Q: What are the starting sequences, and how does the binder sit?

Target, hydrogen peroxide-inducible genes activator from Pseudomonadota: MTTLNLGNLATFRLVVQRGSFSAAADALGISQPAVSLQVRQLEQFLQTRLLERTGRGIKATAAGMALLAHSGRSIGR

Starting nanobody: EVQLVESGGGLVQTGDSLRLSCAASGSDFGYVFSAWFRQAPGKQRELVARVIGTEFLRYADFAKVRFTISRDTAKQTVYLQMSSLRPEDTAVYYCAVGTSANLYWGQGTQVTVSS

Folding the sequences together gives this model.
């Protein structure tokens, strides 16, 4: 059973935002292995990949983008 | 703060259908994923189905044909339609809902399928 931390989604968002695990780790004040583990736990929980490598580094997959999309439909716009 | 309440479980016979509901209460925060898990006695909790956003569906192999996950955004409710139920589907079924920063679990609803 994968135990999902409250911060796993926030960590994933930051990795995408910063484009690297190390930059996200620096911003969060935790180790890069901890960042990597949190993202992996989220991927295992949802049973899908959320990140992929590109020629420009790391980006979200289509599923990852859906997870990051904050629909303004609920409250805003 | 989101509270989840599952309902719709019960005792049924092999071949029956059930519709589980997971009603969310609280502010509507634009859920980013919804999922159903189940846990049978002596087994680990396992994914039954999940949806990311509105379109990224995944079902466990045992569920692919017989179960359908869906969502009613207006009612803030996640459903699991189960058909052709078998005794091995006997378990406590839990819903889970993820927002941008938080994961919420329901308390579970018992499904018992007799032969």
């Amino acid at each position: 059973m994968t135990t999902l931390n409250l911060g796993n989604l926030a960590t994933f968002r930051l990795v995408v935002q910063r484009g690297s695990f190390s930059a996200a780790a620096d911003a969060l004040g935790i180790s890069q292995p901890a960042v990597s583990l949190q993202v992996r736990q989220l991927e295992q929980f949802l049973q899908t990949r959320l990140l992929e490598r590109t020629g420009r580094g790391i980006k979200a997959t289509a599923a990852g983008m859906a997870l990051l999309a904050h629909s303004g439909r609920s409250i805003g716009r | 703060e989101v509270q989840l309440v599952e309902s719709g479980g019960g005792l049924v016979q092999t071949g029956d259908s059930l519709r589980l509901s997971c009603a969310a209460s609280g502010s509507d925060f634009g859920y980013v994923f919804s999922a159903w898990f189940r846990q049978a006695p002596g087994k680990q909790r396992e994914l039954v189905a999940r949806v990311i956003g509105t379109e990224f569906l995944r079902y466990a192999d045992f569920a692919k044909v017989r179960f359908t996950i869906s969502r009613d955004t207006a009612k803030q409710t996640v459903y699991l339609q189960m058909s052709s139920l078998r005794p091995e589907d006997t378990a406590v079924y839990y819903c889970a809902v993820g927002t941008s920063a938080n994961l919420y679990w329901g308390q579970g609803t018992q499904v018992t399928v007799s032969s």

A: All structures and outcomes here are computed, not measured. Numbering is sequential along each chain, rather than by an antibody scheme.

The nanobody covers a largely hydrophobic patch. Its F33, F37, L103 and W105 gather around target F45, while its V32, F33 and I52 meet target L67, and its F56 lies against the helical target residues A62, A63 and A66. Binder R50 and R58 hydrogen-bond to the backbone of target L46 and Q47, respectively. Each trial makes replacements in the running best, initially this design.

Q: What does L103Y do in CDR3?

A: Affinity is expected to stay about the same. The leucine packs against target L4 and F45, whereas the tyrosine lies against target N5 and L6, apparently trading one set of contacts for a comparable one. L103 stays.

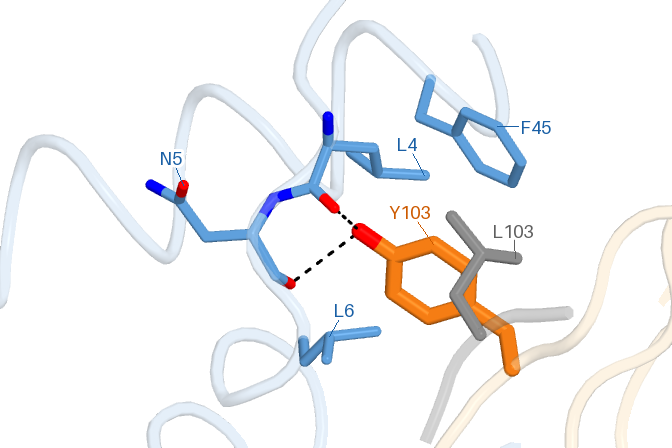
L103Y beside target L4, N5, L6 and F45, with the old side chain gray, the new one orange and target residues blue, as in all close-ups. Here and below, any dashes link polar atoms that lie close in one sampled model; some don't hold up in repeat predictions, and the text doesn't count them.

Q: What about F33Y+S100N, in CDR1 and CDR3?

A: The pair is expected to reduce affinity sharply and is dropped. F33 sits among target F45, L46 and L67, while S100 only grazes target L9 and R13. The variant has no reliable pose. A hydroxyl may be unwelcome in the greasy surroundings of binder position 33, but neither replacement is isolated.

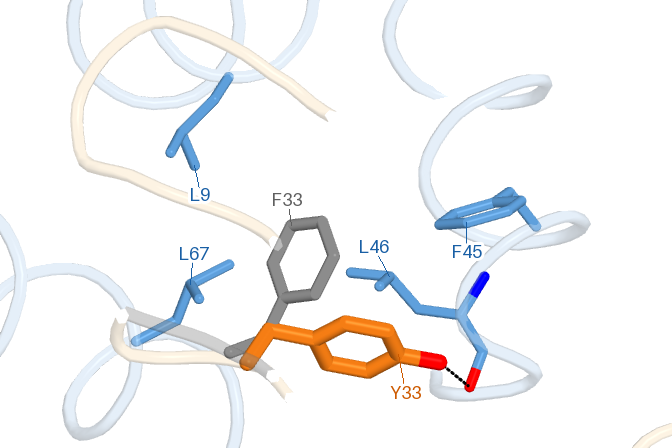
F33Y with target L9, F45, L46 and L67.

Q: And F33Y+F56Y+A101I?

A: This set is expected to reduce affinity, so the start remains the running best. It adds hydroxyls to two rings resting on nonpolar target surface, including CDR2's F56 on the alanines, and enlarges A101, which just brushes target L6. Burying polar groups could be costly, though no dependable pose emerges to show it.

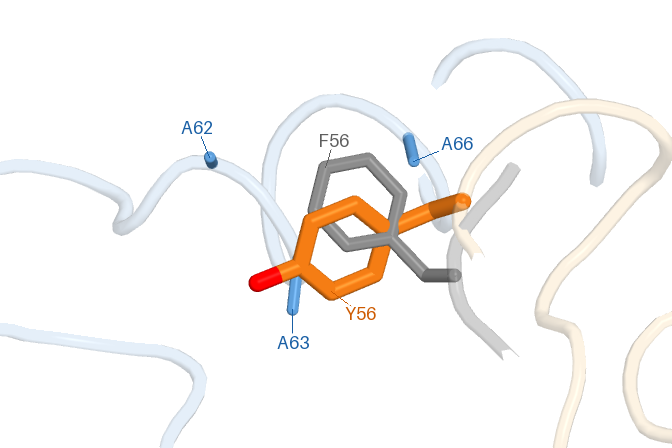
F56Y with target A62, A63 and A66.

Q: How does D28W fare in CDR1?

A: It is expected to leave affinity essentially unchanged. The aspartate has no lasting target contact, and the tryptophan reaches target I75, near the chain's end. That peripheral contact seems to add little, and D28 is retained.

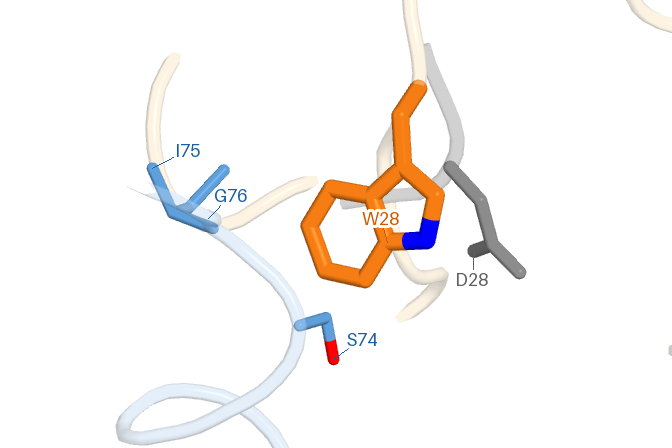
D28W near target S74, I75 and G76, with the old binder laid onto the new pose.

Q: What comes of F33L+N102W+L103Y?

A: Together they are expected to reduce affinity and are set aside. Two of the binder's contacts with target F45 change at once, and a bulky ring replaces N102, which scarcely meets target L6. The new pose is uncertain. Since L103Y alone is neutral, the other replacements or the combination are the likelier cause.

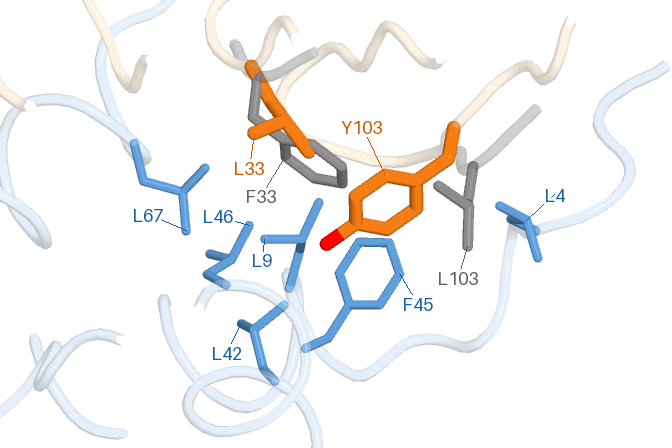
L103Y and F33L with target L4, L9, L42, F45, L46 and L67.

Q: What happens with G30T+R58Y+G98I, one in each CDR?

A: The trio is expected to enhance affinity and becomes the running best. Binder position 30 has no steady target contact before or after. Y58 still packs on target Q47 but loses the arginine's hydrogen bond to its backbone, which binder R50 now supplies. I98 lightly touches target L4 and L9, where glycine offers no side chain. Replacing two glycines might also stiffen the loops, but the credit cannot be divided.

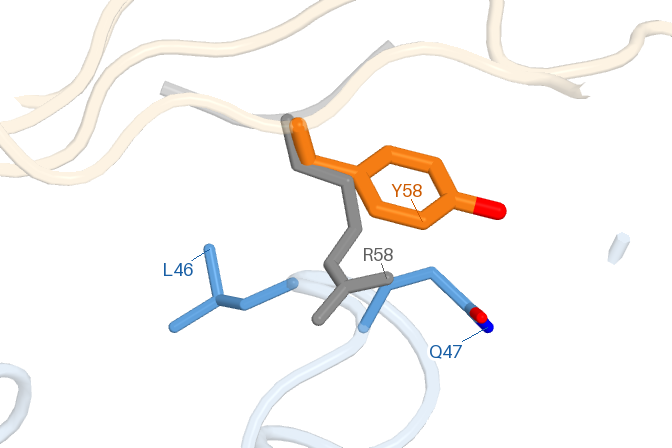
R58Y with target L46 and Q47.

Q: On that design, what does R50T+S100V+L103F do?

A: It is expected to reduce affinity greatly and is discarded. R50 hydrogen-bonds to the backbone of target L46 and Q47, a reach threonine is probably too short to match. The set also alters L103's packing on target L4 and F45, and S100's glancing contact with target S71. With no trustworthy pose, losing the arginine is only a plausible explanation.

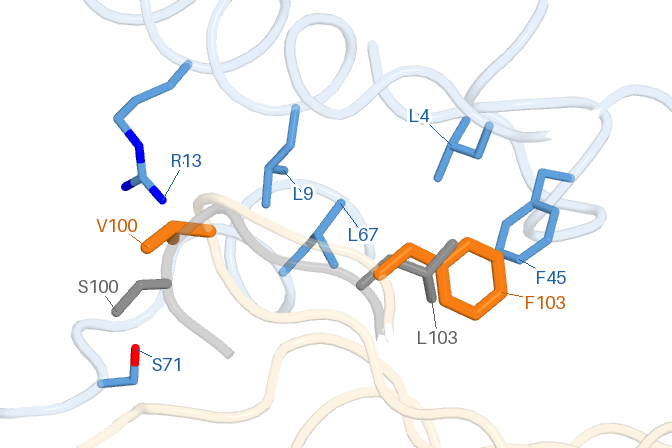
L103F and S100V near target L4, L9, R13, F45, L67 and S71, with the variant laid onto the earlier design's pose.

Q: How about Y58R+S100N?

A: Little change in affinity is expected, and the running best stands. The restored arginine packs on target Q47 and hydrogen-bonds to it. Binder position 100 shifts its faint contact from target S71 to G72, and binder N102 settles against target L6. This suggests that tyrosine at binder position 58 is not essential to the earlier gain.

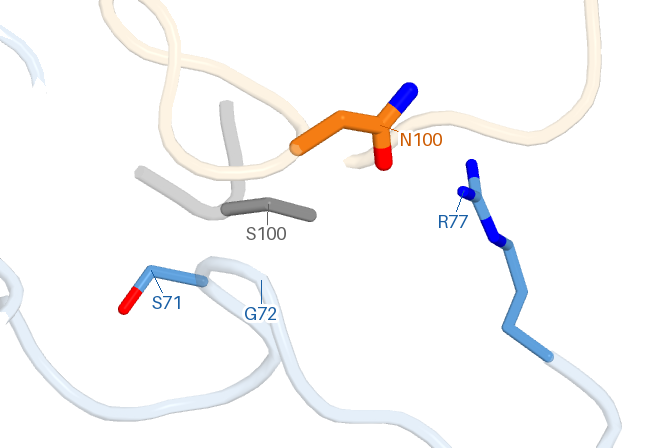
S100N with target S71, G72 and R77.

Q: What does L103Q do?

A: It is expected to reduce affinity, so the leucine stays. Glutamine hydrogen-bonds to the backbone of target L4 and packs on target L4 and L6, but gives up target F45. Tyrosine also leaves that ring, without a penalty, so the difference may be that its broad aromatic face compensates better than a polar amide does.

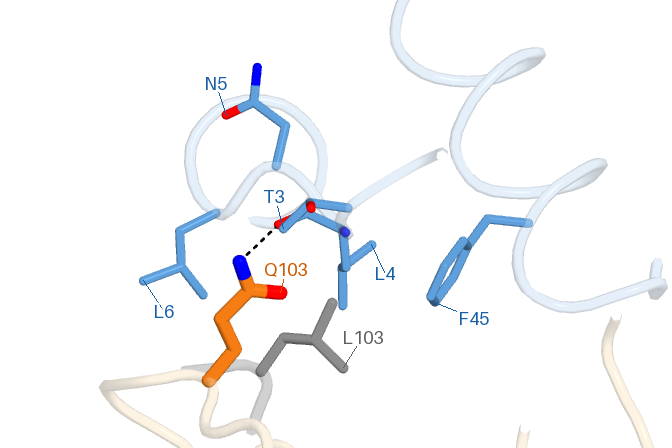
L103Q with target T3, L4, N5, L6 and F45.

Q: And Y58V+S100N+N102Y?

A: These replacements are expected to reduce affinity and are not kept. Valine shortens the side chain lying on target Q47, while the other two alter marginal contacts with target S71 and L6. No pose is predicted with confidence. S100N also appears in a neutral pair, which points tentatively toward Y58V or N102Y.

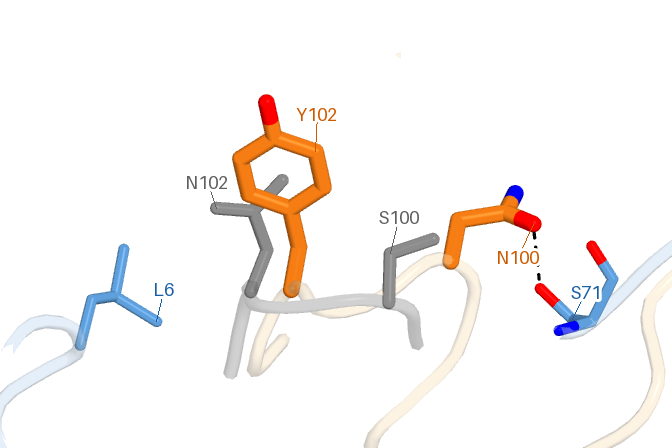
S100N and N102Y with target L6 and S71.

Q: What is the result of N102T+L103I?

A: The pair is expected to reduce affinity, leaving the running best in place. T102 skims target L6 just as the asparagine does. I103 keeps target F45 but loses target L4, so branching nearer the backbone may fit this spot less well, although the threonine could contribute.

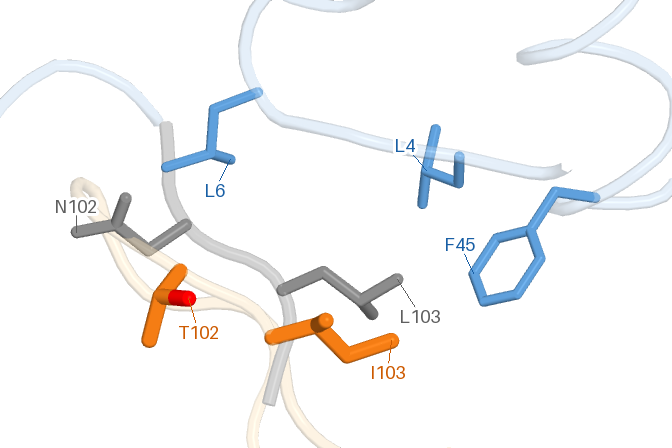
L103I and N102T with target L4, L6 and F45.

Q: How does Y58H compare?

A: Affinity is expected to hold roughly steady. Histidine packs on target Q47 as tyrosine does, suggesting that either ring provides enough surface. Y58 is carried forward.

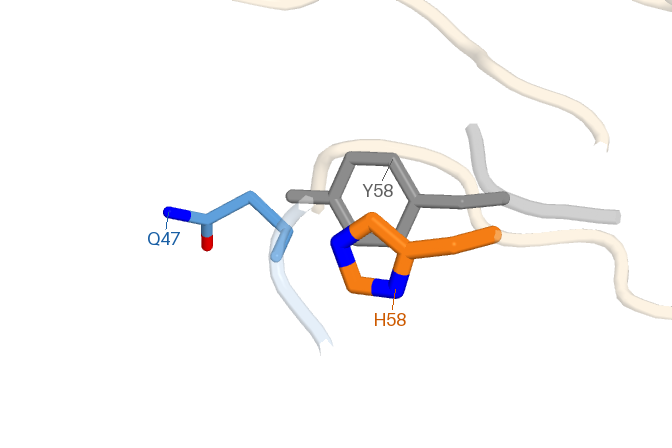
Y58H with target Q47.

Q: What about R50T+F56W+L103E?

A: This combination is expected to reduce affinity severely and is rejected. It removes R50's hydrogen-bonding group, enlarges the ring on the target's alanines, and puts a charge where leucine meets target L4 and F45. Any of these could hurt, and the pose is unresolved. Both trials containing R50T fare very poorly, though neither isolates it.

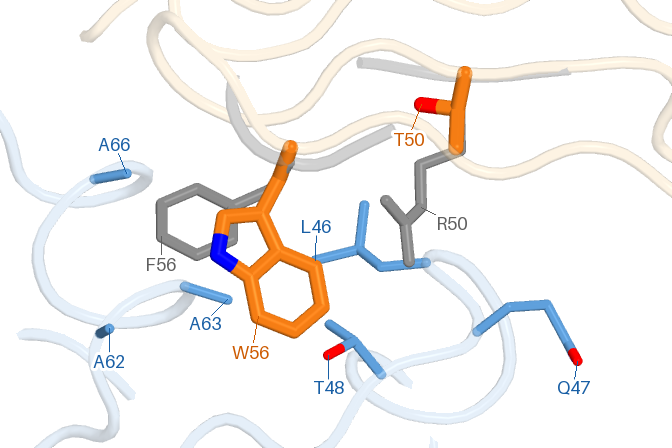
F56W and R50T near target L46, Q47, T48, A62, A63 and A66, with the variant laid onto the earlier design's pose.

Q: What does I98V do in CDR3?

A: It is expected to reduce affinity, so I98 remains. The isoleucine makes only slight contact with target L4 and L9, yet removing one carbon leaves no convincing pose. Such light contacts do not fully explain the result; the extra length may help fill the interface or support the loop.

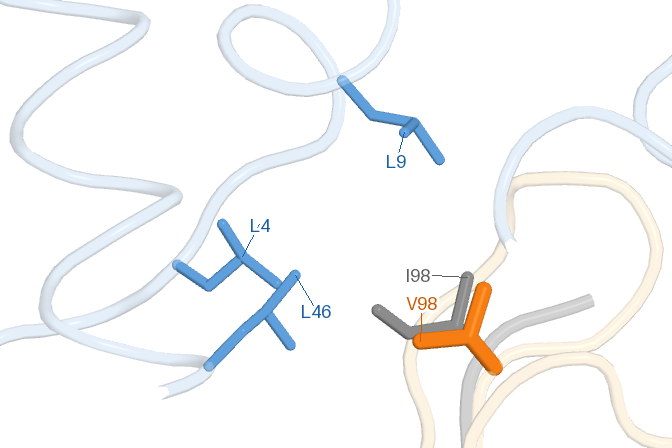
I98V with target L4, L9 and L46.

Q: And F33M in CDR1?

A: This replacement is expected to enhance affinity and joins the running best. Phenylalanine at this stage packs on target F45 and L46, and methionine only on target L46. The contacts alone do not explain the gain, but a flexible, unbranched nonpolar chain may let the surrounding surfaces fit together more easily.

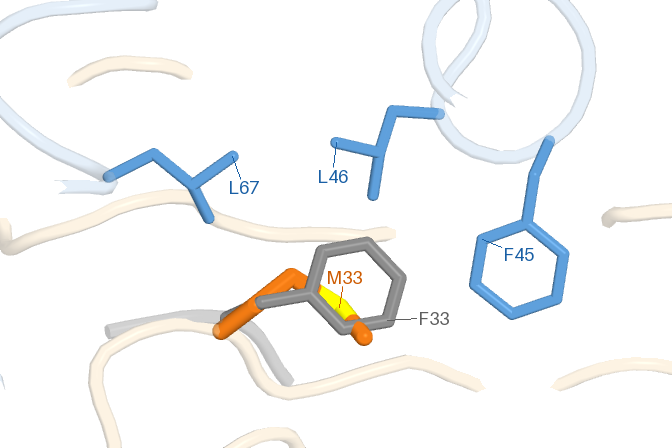
F33M with target F45, L46 and L67.

Q: What follows from A101Y?

A: No appreciable change in affinity is expected. The alanine's slight touch on target L6 disappears, and the tyrosine finds no steady partner, although the backbone of binder S100 gains a hydrogen bond to target R13. The added bulk seems to go unused, and the replacement is not adopted.

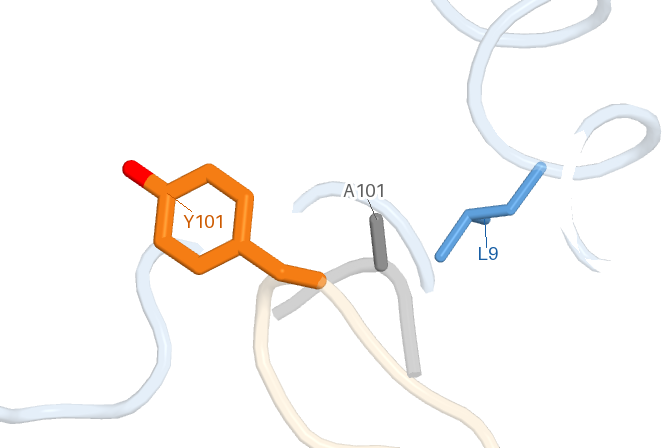
A101Y with target L9.

Q: How does V32N+A101L fare?

A: The pair is expected to enhance affinity and becomes the running best. V32 packs on target L67 and H70; N32 keeps the former contact and hydrogen-bonds to the backbone of target L67 and A69. L101 exchanges alanine's faint contact with target L6 for packing on target L9 and R13. Binder T30 also gains target S71, and binder I52 gains target A63. An amide suits exposed backbone and leucine suits nonpolar surface, so either replacement or both could be responsible.

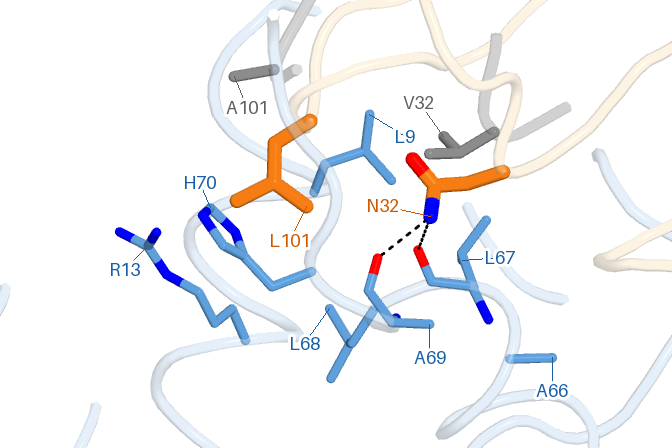
V32N and A101L with target L9, R13, A66, L67, L68, A69 and H70.

Q: Which design is best overall?

A: The one carrying G30T+V32N+F33M+R58Y+G98I+A101L. It is expected to enhance affinity greatly over the start, though its predicted interface is only moderately confident.

Final nanobody: EVQLVESGGGLVQTGDSLRLSCAASGSDFTYNMSAWFRQAPGKQRELVARVIGTEFLYYADFAKVRFTISRDTAKQTVYLQMSSLRPEDTAVYYCAVITSLNLYWGQGTQVTVSS

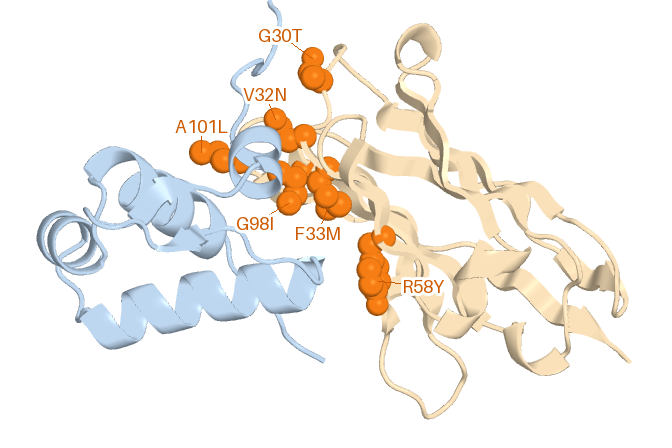
The whole final complex, with the target pale blue, the binder pale orange and side chains that differ from the start as orange spheres.

Q: What does this target want from a binder?

A: The predictions favor nonpolar coverage with a few hydrogen bonds to the target's backbone. Binder F37, L103 and W105 surround target F45; binder M33 and I52 cover target L46; and binder F56 rests on the target's alanines. In CDR3, I98 now packs on target L9 and L67, and L101 on target L9 and R13. Binder R50 and N32 supply backbone hydrogen bonds, as does framework Q44 with target M1.

Single replacements give the clearest preferences on the binder: methionine over phenylalanine at 33, isoleucine over valine at 98, and leucine over glutamine at 103. Position 58 appears to accept tyrosine, histidine or arginine against target Q47.

On the weaker evidence of combined replacements, the predictions favor avoiding a short residue at 50, tyrosine at 33, larger or more polar rings at 56, and large aromatics at 102. Aromatic bulk at 28 or 101 brings no predicted benefit, and a new contact or hydrogen bond does not by itself ensure higher computed affinity.